User: The target is a RelE/ParE family toxin from a Rhodobacterales type II toxin-antitoxin system: MKLHLKPRARADLLAIRAWGEDTWGPQRSREFLEGLIEAIERLLEFPHLGRARPAFFPGLRSIRYRGYVIFYIPEADRIEVIAVLHERRNQAALDFASRVEES

The starting binder is a nanobody: QVQLVETGGGLVQPGGSLRLSCTASGFTDDIDNMTWYRQAPGKQRELVAVINLDDGRINYTDSVRGRFTISRDNTKNMVYLQMNSLKPEDTAVYYCNVNFGSSWGQGTQVTVSS

What does the site look like?

Reply: All structures and binding outcomes here are computed, not measured. Numbering runs sequentially along each chain.

The target presents helix residues A39, R42 and L43, a loop carrying F46, L49 and R51, and a strand with I63, R64 and Y65, followed by R66. Initially, binder D32 rests against R64, L47 against F46, V50 against L49, and F100 against A39, R42 and L49. Binder R57 lies along R51 and hydrogen-bonds to L49's backbone.

User: Call the best design so far the template. Does the binder substitution N99Y retain, exceed or fall short of its binding?

Reply: It is predicted to fall short. N99, in CDR3, only grazes target Y65. With tyrosine there, no reliable pose emerges, so the cause is unclear.

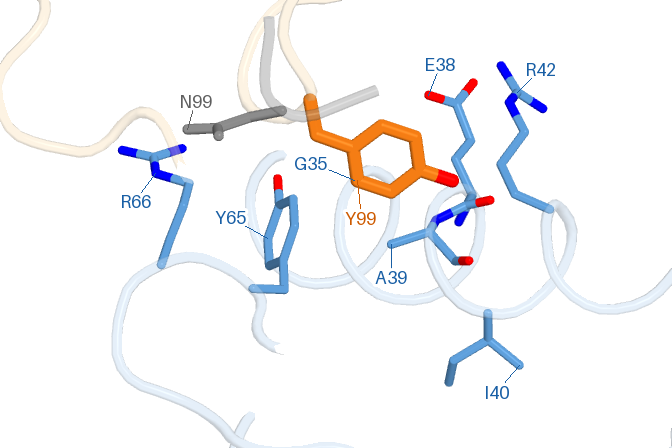
N99Y overlaid on the template's pose near R42, Y65 and R66, with the old side chain gray, the new one orange and target residues blue. Only one of the repeated predictions is pictured each time, with dashes for its possible hydrogen bonds; the discussion ignores those that don't recur across predictions.

User: Would D54Y with G101N bind less well?

Reply: Yes, less well in the prediction, with no dependable pose. D54 in CDR2 brushes target R51, while G101 in CDR3 has no stable contact. Losing an acid near arginine may hurt, but the substitutions cannot be separated here.

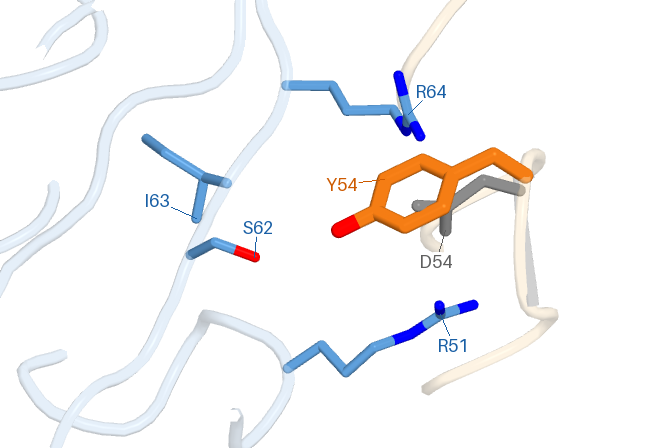
D54Y overlaid on the template's pose near target R51 and R64.

User: Does D30Y with N33F compromise binding?

Reply: No, it is a large predicted improvement and becomes the template. Neither CDR1 position had a lasting contact. Now F33 nestles against target L49, I63 and Y65, while Y30 skims R66 and E87. Binder N99 gains a backbone hydrogen bond to Y65 and packs against Y65 and R66, though R57 and F100 lose their contacts with L49. Covering a hydrophobic patch with phenylalanine plausibly helps, but neither substitution is tested alone.

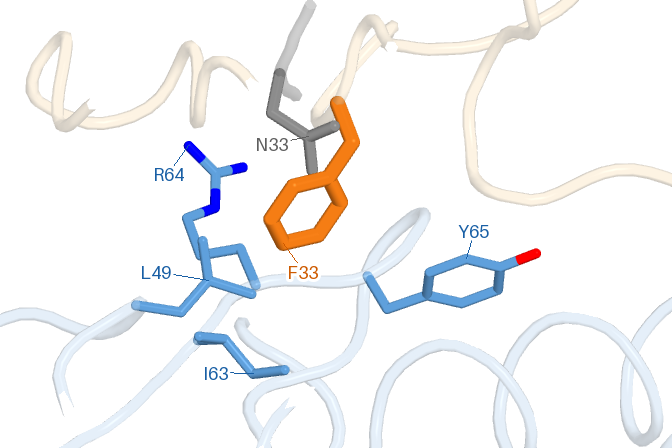
N33F beside target L49, I63 and Y65.

User: What is the effect of V50R with N59F?

Reply: Strongly negative, as modelled, with no trustworthy pose. Both CDR2 residues touch target F46, and V50 also touches L49. Arginine probably suits that greasy surface poorly, though the bulk of F59 could also be responsible.

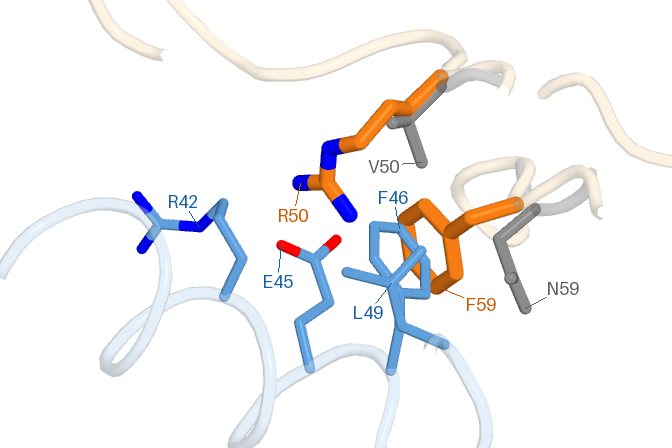
V50R and N59F overlaid on the template's pose near target F46 and L49.

User: Does N52Y make a better or a worse binder?

Reply: A far worse one, by prediction. N52 in CDR2 hydrogen-bonds to the backbone of target L49. The tyrosine variant finds no convincing pose, so the contacts cannot say why.

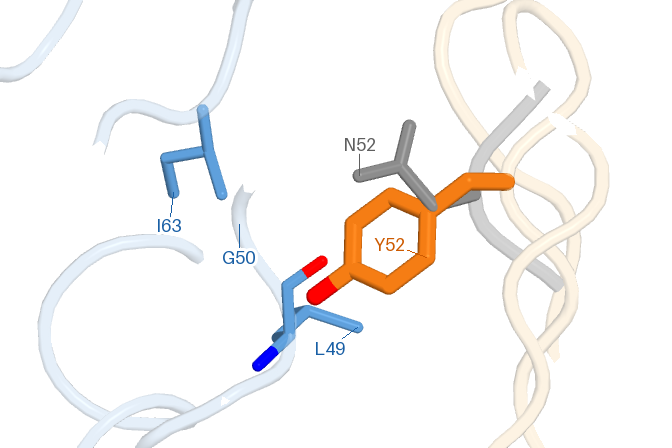
N52Y overlaid on the template's pose near target L49 and G50.

User: How does D32Y measure up to the template?

Reply: Its predicted binding falls far short, and the pose becomes uncertain. D32 in CDR1 lies against target R64 and hydrogen-bonds to R66's backbone. Tyrosine removes a negative charge and adds bulk between these arginines, and either could matter.

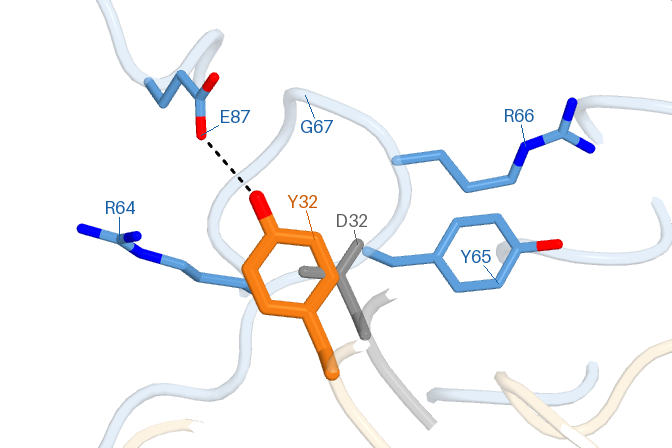
D32Y beside target R64, Y65 and R66.

User: Would N99G bind less well?

Reply: Yes, much less well in the model, without a reliable pose. N99 packs against target Y65 and R66, and its backbone bonds to Y65. Glycine gives up the side chain and may loosen CDR3.

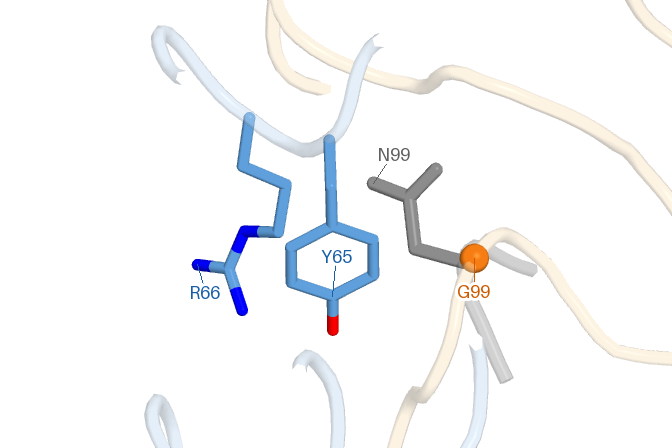
N99G overlaid on the template's pose near target Y65 and R66.

User: Does F33Y with D54E compromise binding?

Reply: Yes, severely in the prediction, and no clear pose remains. Binder F33 sits on target L49, I63 and Y65, while D54 forms a salt bridge with R51 and touches R64. A hydroxyl might disturb the hydrophobic patch, or the longer acid might misplace its charge.

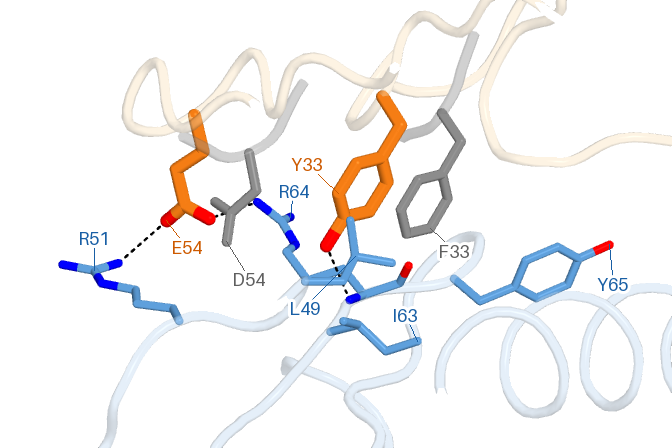
F33Y and D54E beside target L49, R51, I63, R64 and Y65.

User: What is the effect of D32Y with D54E?

Reply: Strongly negative, as computed, with the pose unresolved. Both aspartates touch target R64, with D32 also bonding to R66's backbone and D54 pairing with R51. D32Y already fares this badly alone, so little is learned about D54E.

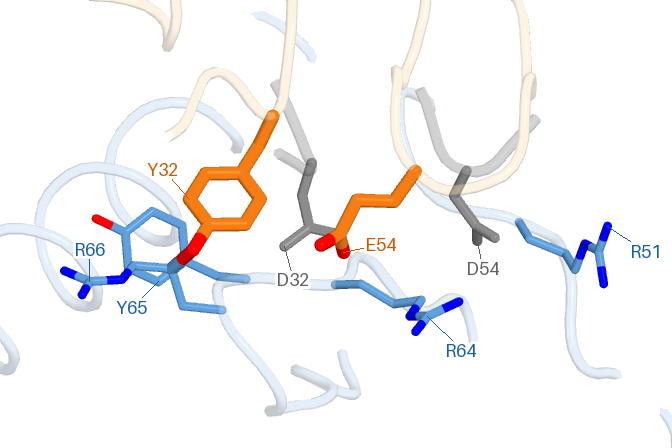
D32Y and D54E beside target R51, R64 and R66.

User: Is the binder better or worse with D29N?

Reply: Worse, the model predicts. D29 in CDR1 forms a salt bridge with target R66, whereas N29 holds no steady contact. Binder R57 newly touches G50, apparently without compensating. Since asparagine is similar in size, the lost charge is the likely cause.

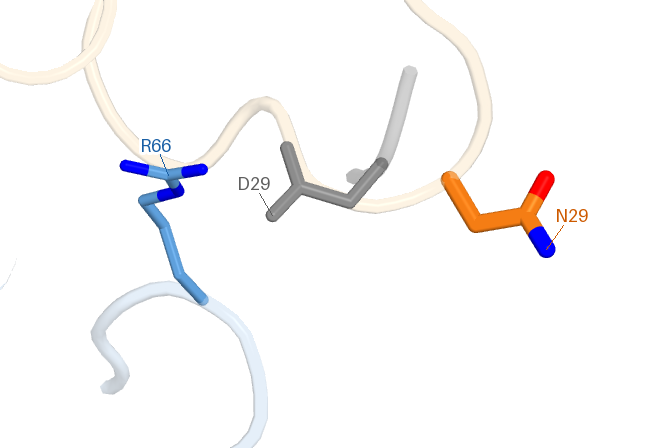
D29N beside target R66.

User: Does F33D with D54E retain, exceed or fall short of the template's binding?

Reply: It is expected to fall far short, and gives no credible pose. Aspartate replaces the binder's ring on target L49, I63 and Y65, where burying a charge should be costly. However, D54E also alters the partner of R51, so the blame stays unassigned.

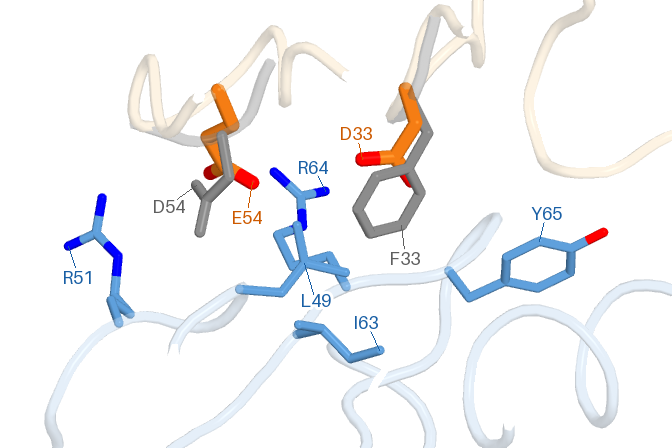
F33D and D54E overlaid on the template's pose near target L49, R51, I63 and Y65.

User: Would D32N bind less well?

Reply: Yes, far less well by prediction, with no settled pose. Asparagine could in principle keep D32's hydrogen bond to the backbone of target R66, but it is neutral. That suggests the charge beside R64 matters.

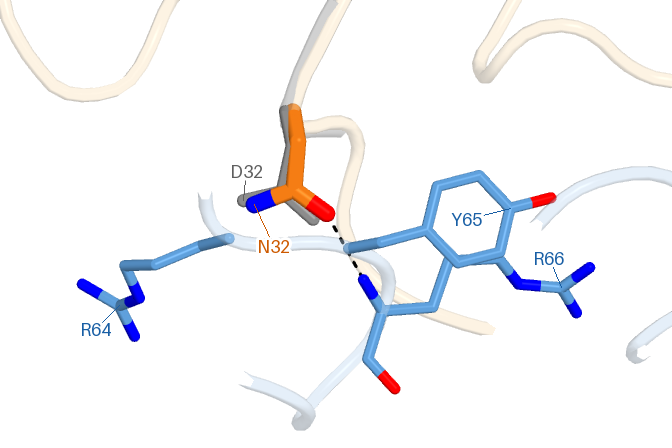
D32N beside target R64, Y65 and R66.

User: Does G101N alone compromise binding?

Reply: No, it is a predicted improvement and joins D30Y and N33F in the template. Neither glycine nor asparagine here touches the target consistently, so contacts do not explain the gain. Replacing glycine may steady CDR3.

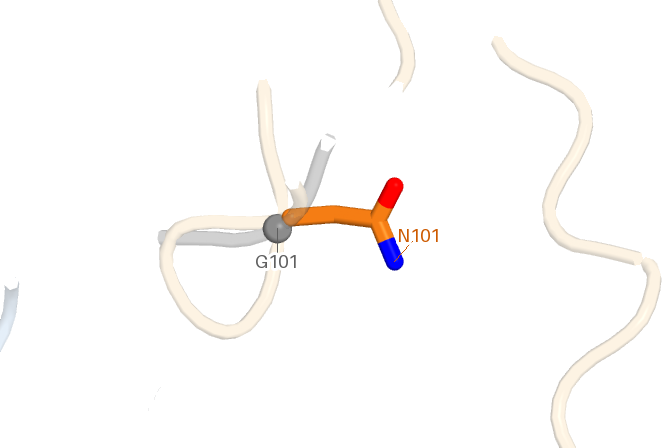
G101N, with no target residue near enough to be drawn.

User: What is the effect of D32E?

Reply: Strongly negative in the model, with no dependable pose. In this template, D32 forms a salt bridge with target R64, packs against R64 and Y65, and bonds to R66's backbone. Glutamate keeps the charge but reaches farther. Taken with D32N and D32Y, this suggests both charge and length matter.

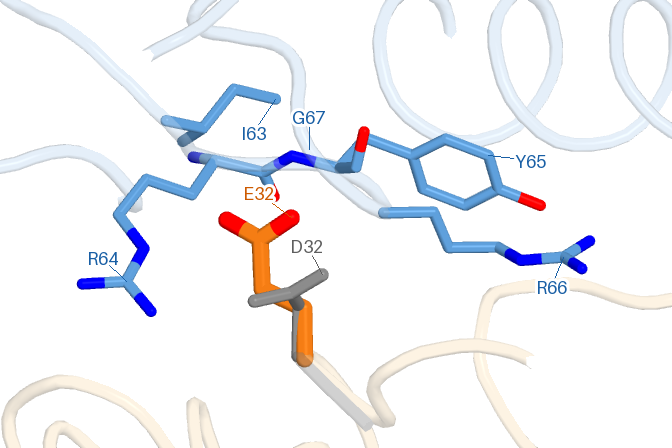
D32E overlaid on the template's pose near target R64, Y65 and R66.

User: Does N59I make a better or a worse binder?

Reply: A much worse one, as predicted. N59 touches target F46, and isoleucine reaches both F46 and L49, but binder V50 loses its contact with F46. The branched side chain may displace its neighbour, though the contacts hardly explain so large a drop.

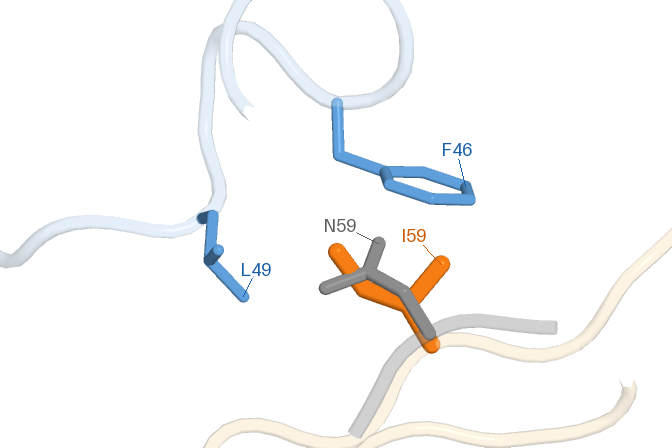
N59I beside target F46 and L49.

User: On the current template, does N52Y retain, exceed or fall short of the binding?

Reply: It is predicted to exceed it, and is kept. N52 bonded to the backbone of target L49. Y52 hydrogen-bonds to the backbone of L49, G50 and R51 and packs against G50 and R51, plausibly gripping that loop better.

The pose shifts too. Binder Y37 takes over F46 from L47, which moves to L49, and D55 forms a salt bridge with R51. Y30 loses a hydrogen bond to E87, and F33 leaves Y65. The template on which N52Y fared badly differs only in lacking G101N, so the benefit appears to depend on that background.

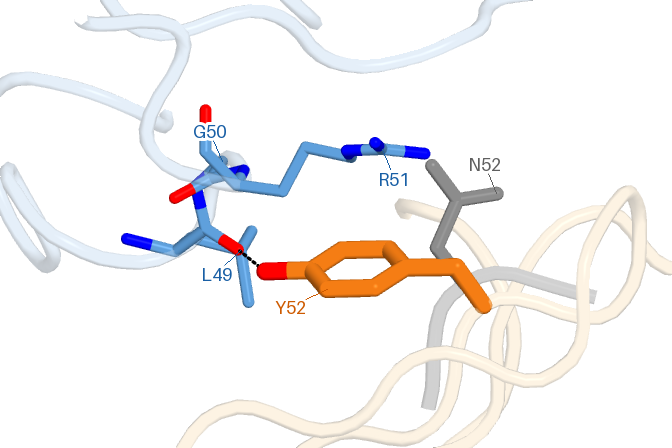
N52Y beside target L49, G50 and R51, with the old binder overlaid on the new pose.

User: Which design is best overall?

Reply: The one carrying D30Y, N33F, N52Y and G101N, which has a confidently modelled interface and far better predicted binding than the start: QVQLVETGGGLVQPGGSLRLSCTASGFTDYIDFMTWYRQAPGKQRELVAVIYLDDGRINYTDSVRGRFTISRDNTKNMVYLQMNSLKPEDTAVYYCNVNFNSSWGQGTQVTVSS

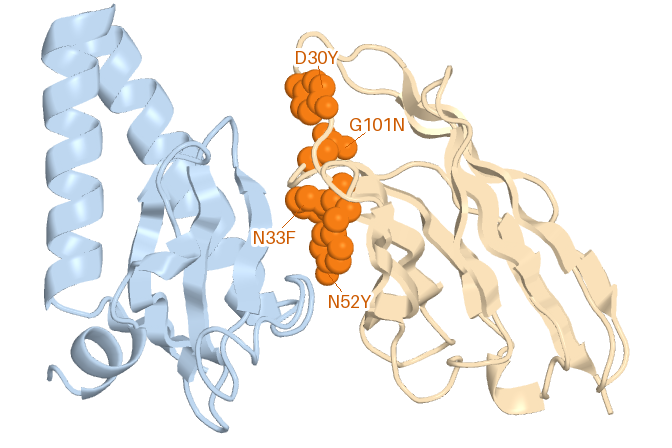
The whole final complex, with the target pale blue, the binder pale orange and the substituted side chains as orange spheres.

User: What does this target want from a binder?

Reply: The predictions favor a hydrophobic centre flanked by acids. Binder F33 covers target L49 and I63, while F100 spans A39, R42, L43, L49, I63 and Y65. Framework Y37 and L47 meet F46 and L49.

Around these, aspartates pair with the target's arginines: D29 with R66, D32 with R64 and D55 with R51, with D54 also resting against R64. Hydrogen bonds to the target's backbone complete the interface, from Y52 to L49 through R51, N59 to H48, and the main chain of F100 and N101 to R42. Tyrosine at 52 is favored only alongside N101.

The predictions argue against neutralizing D29 or D32, lengthening D32, replacing N99 with glycine or tyrosine, and putting isoleucine at 59. Changes at V50 and D54, and polar replacements for F33, also look risky, but they appear only in paired substitutions.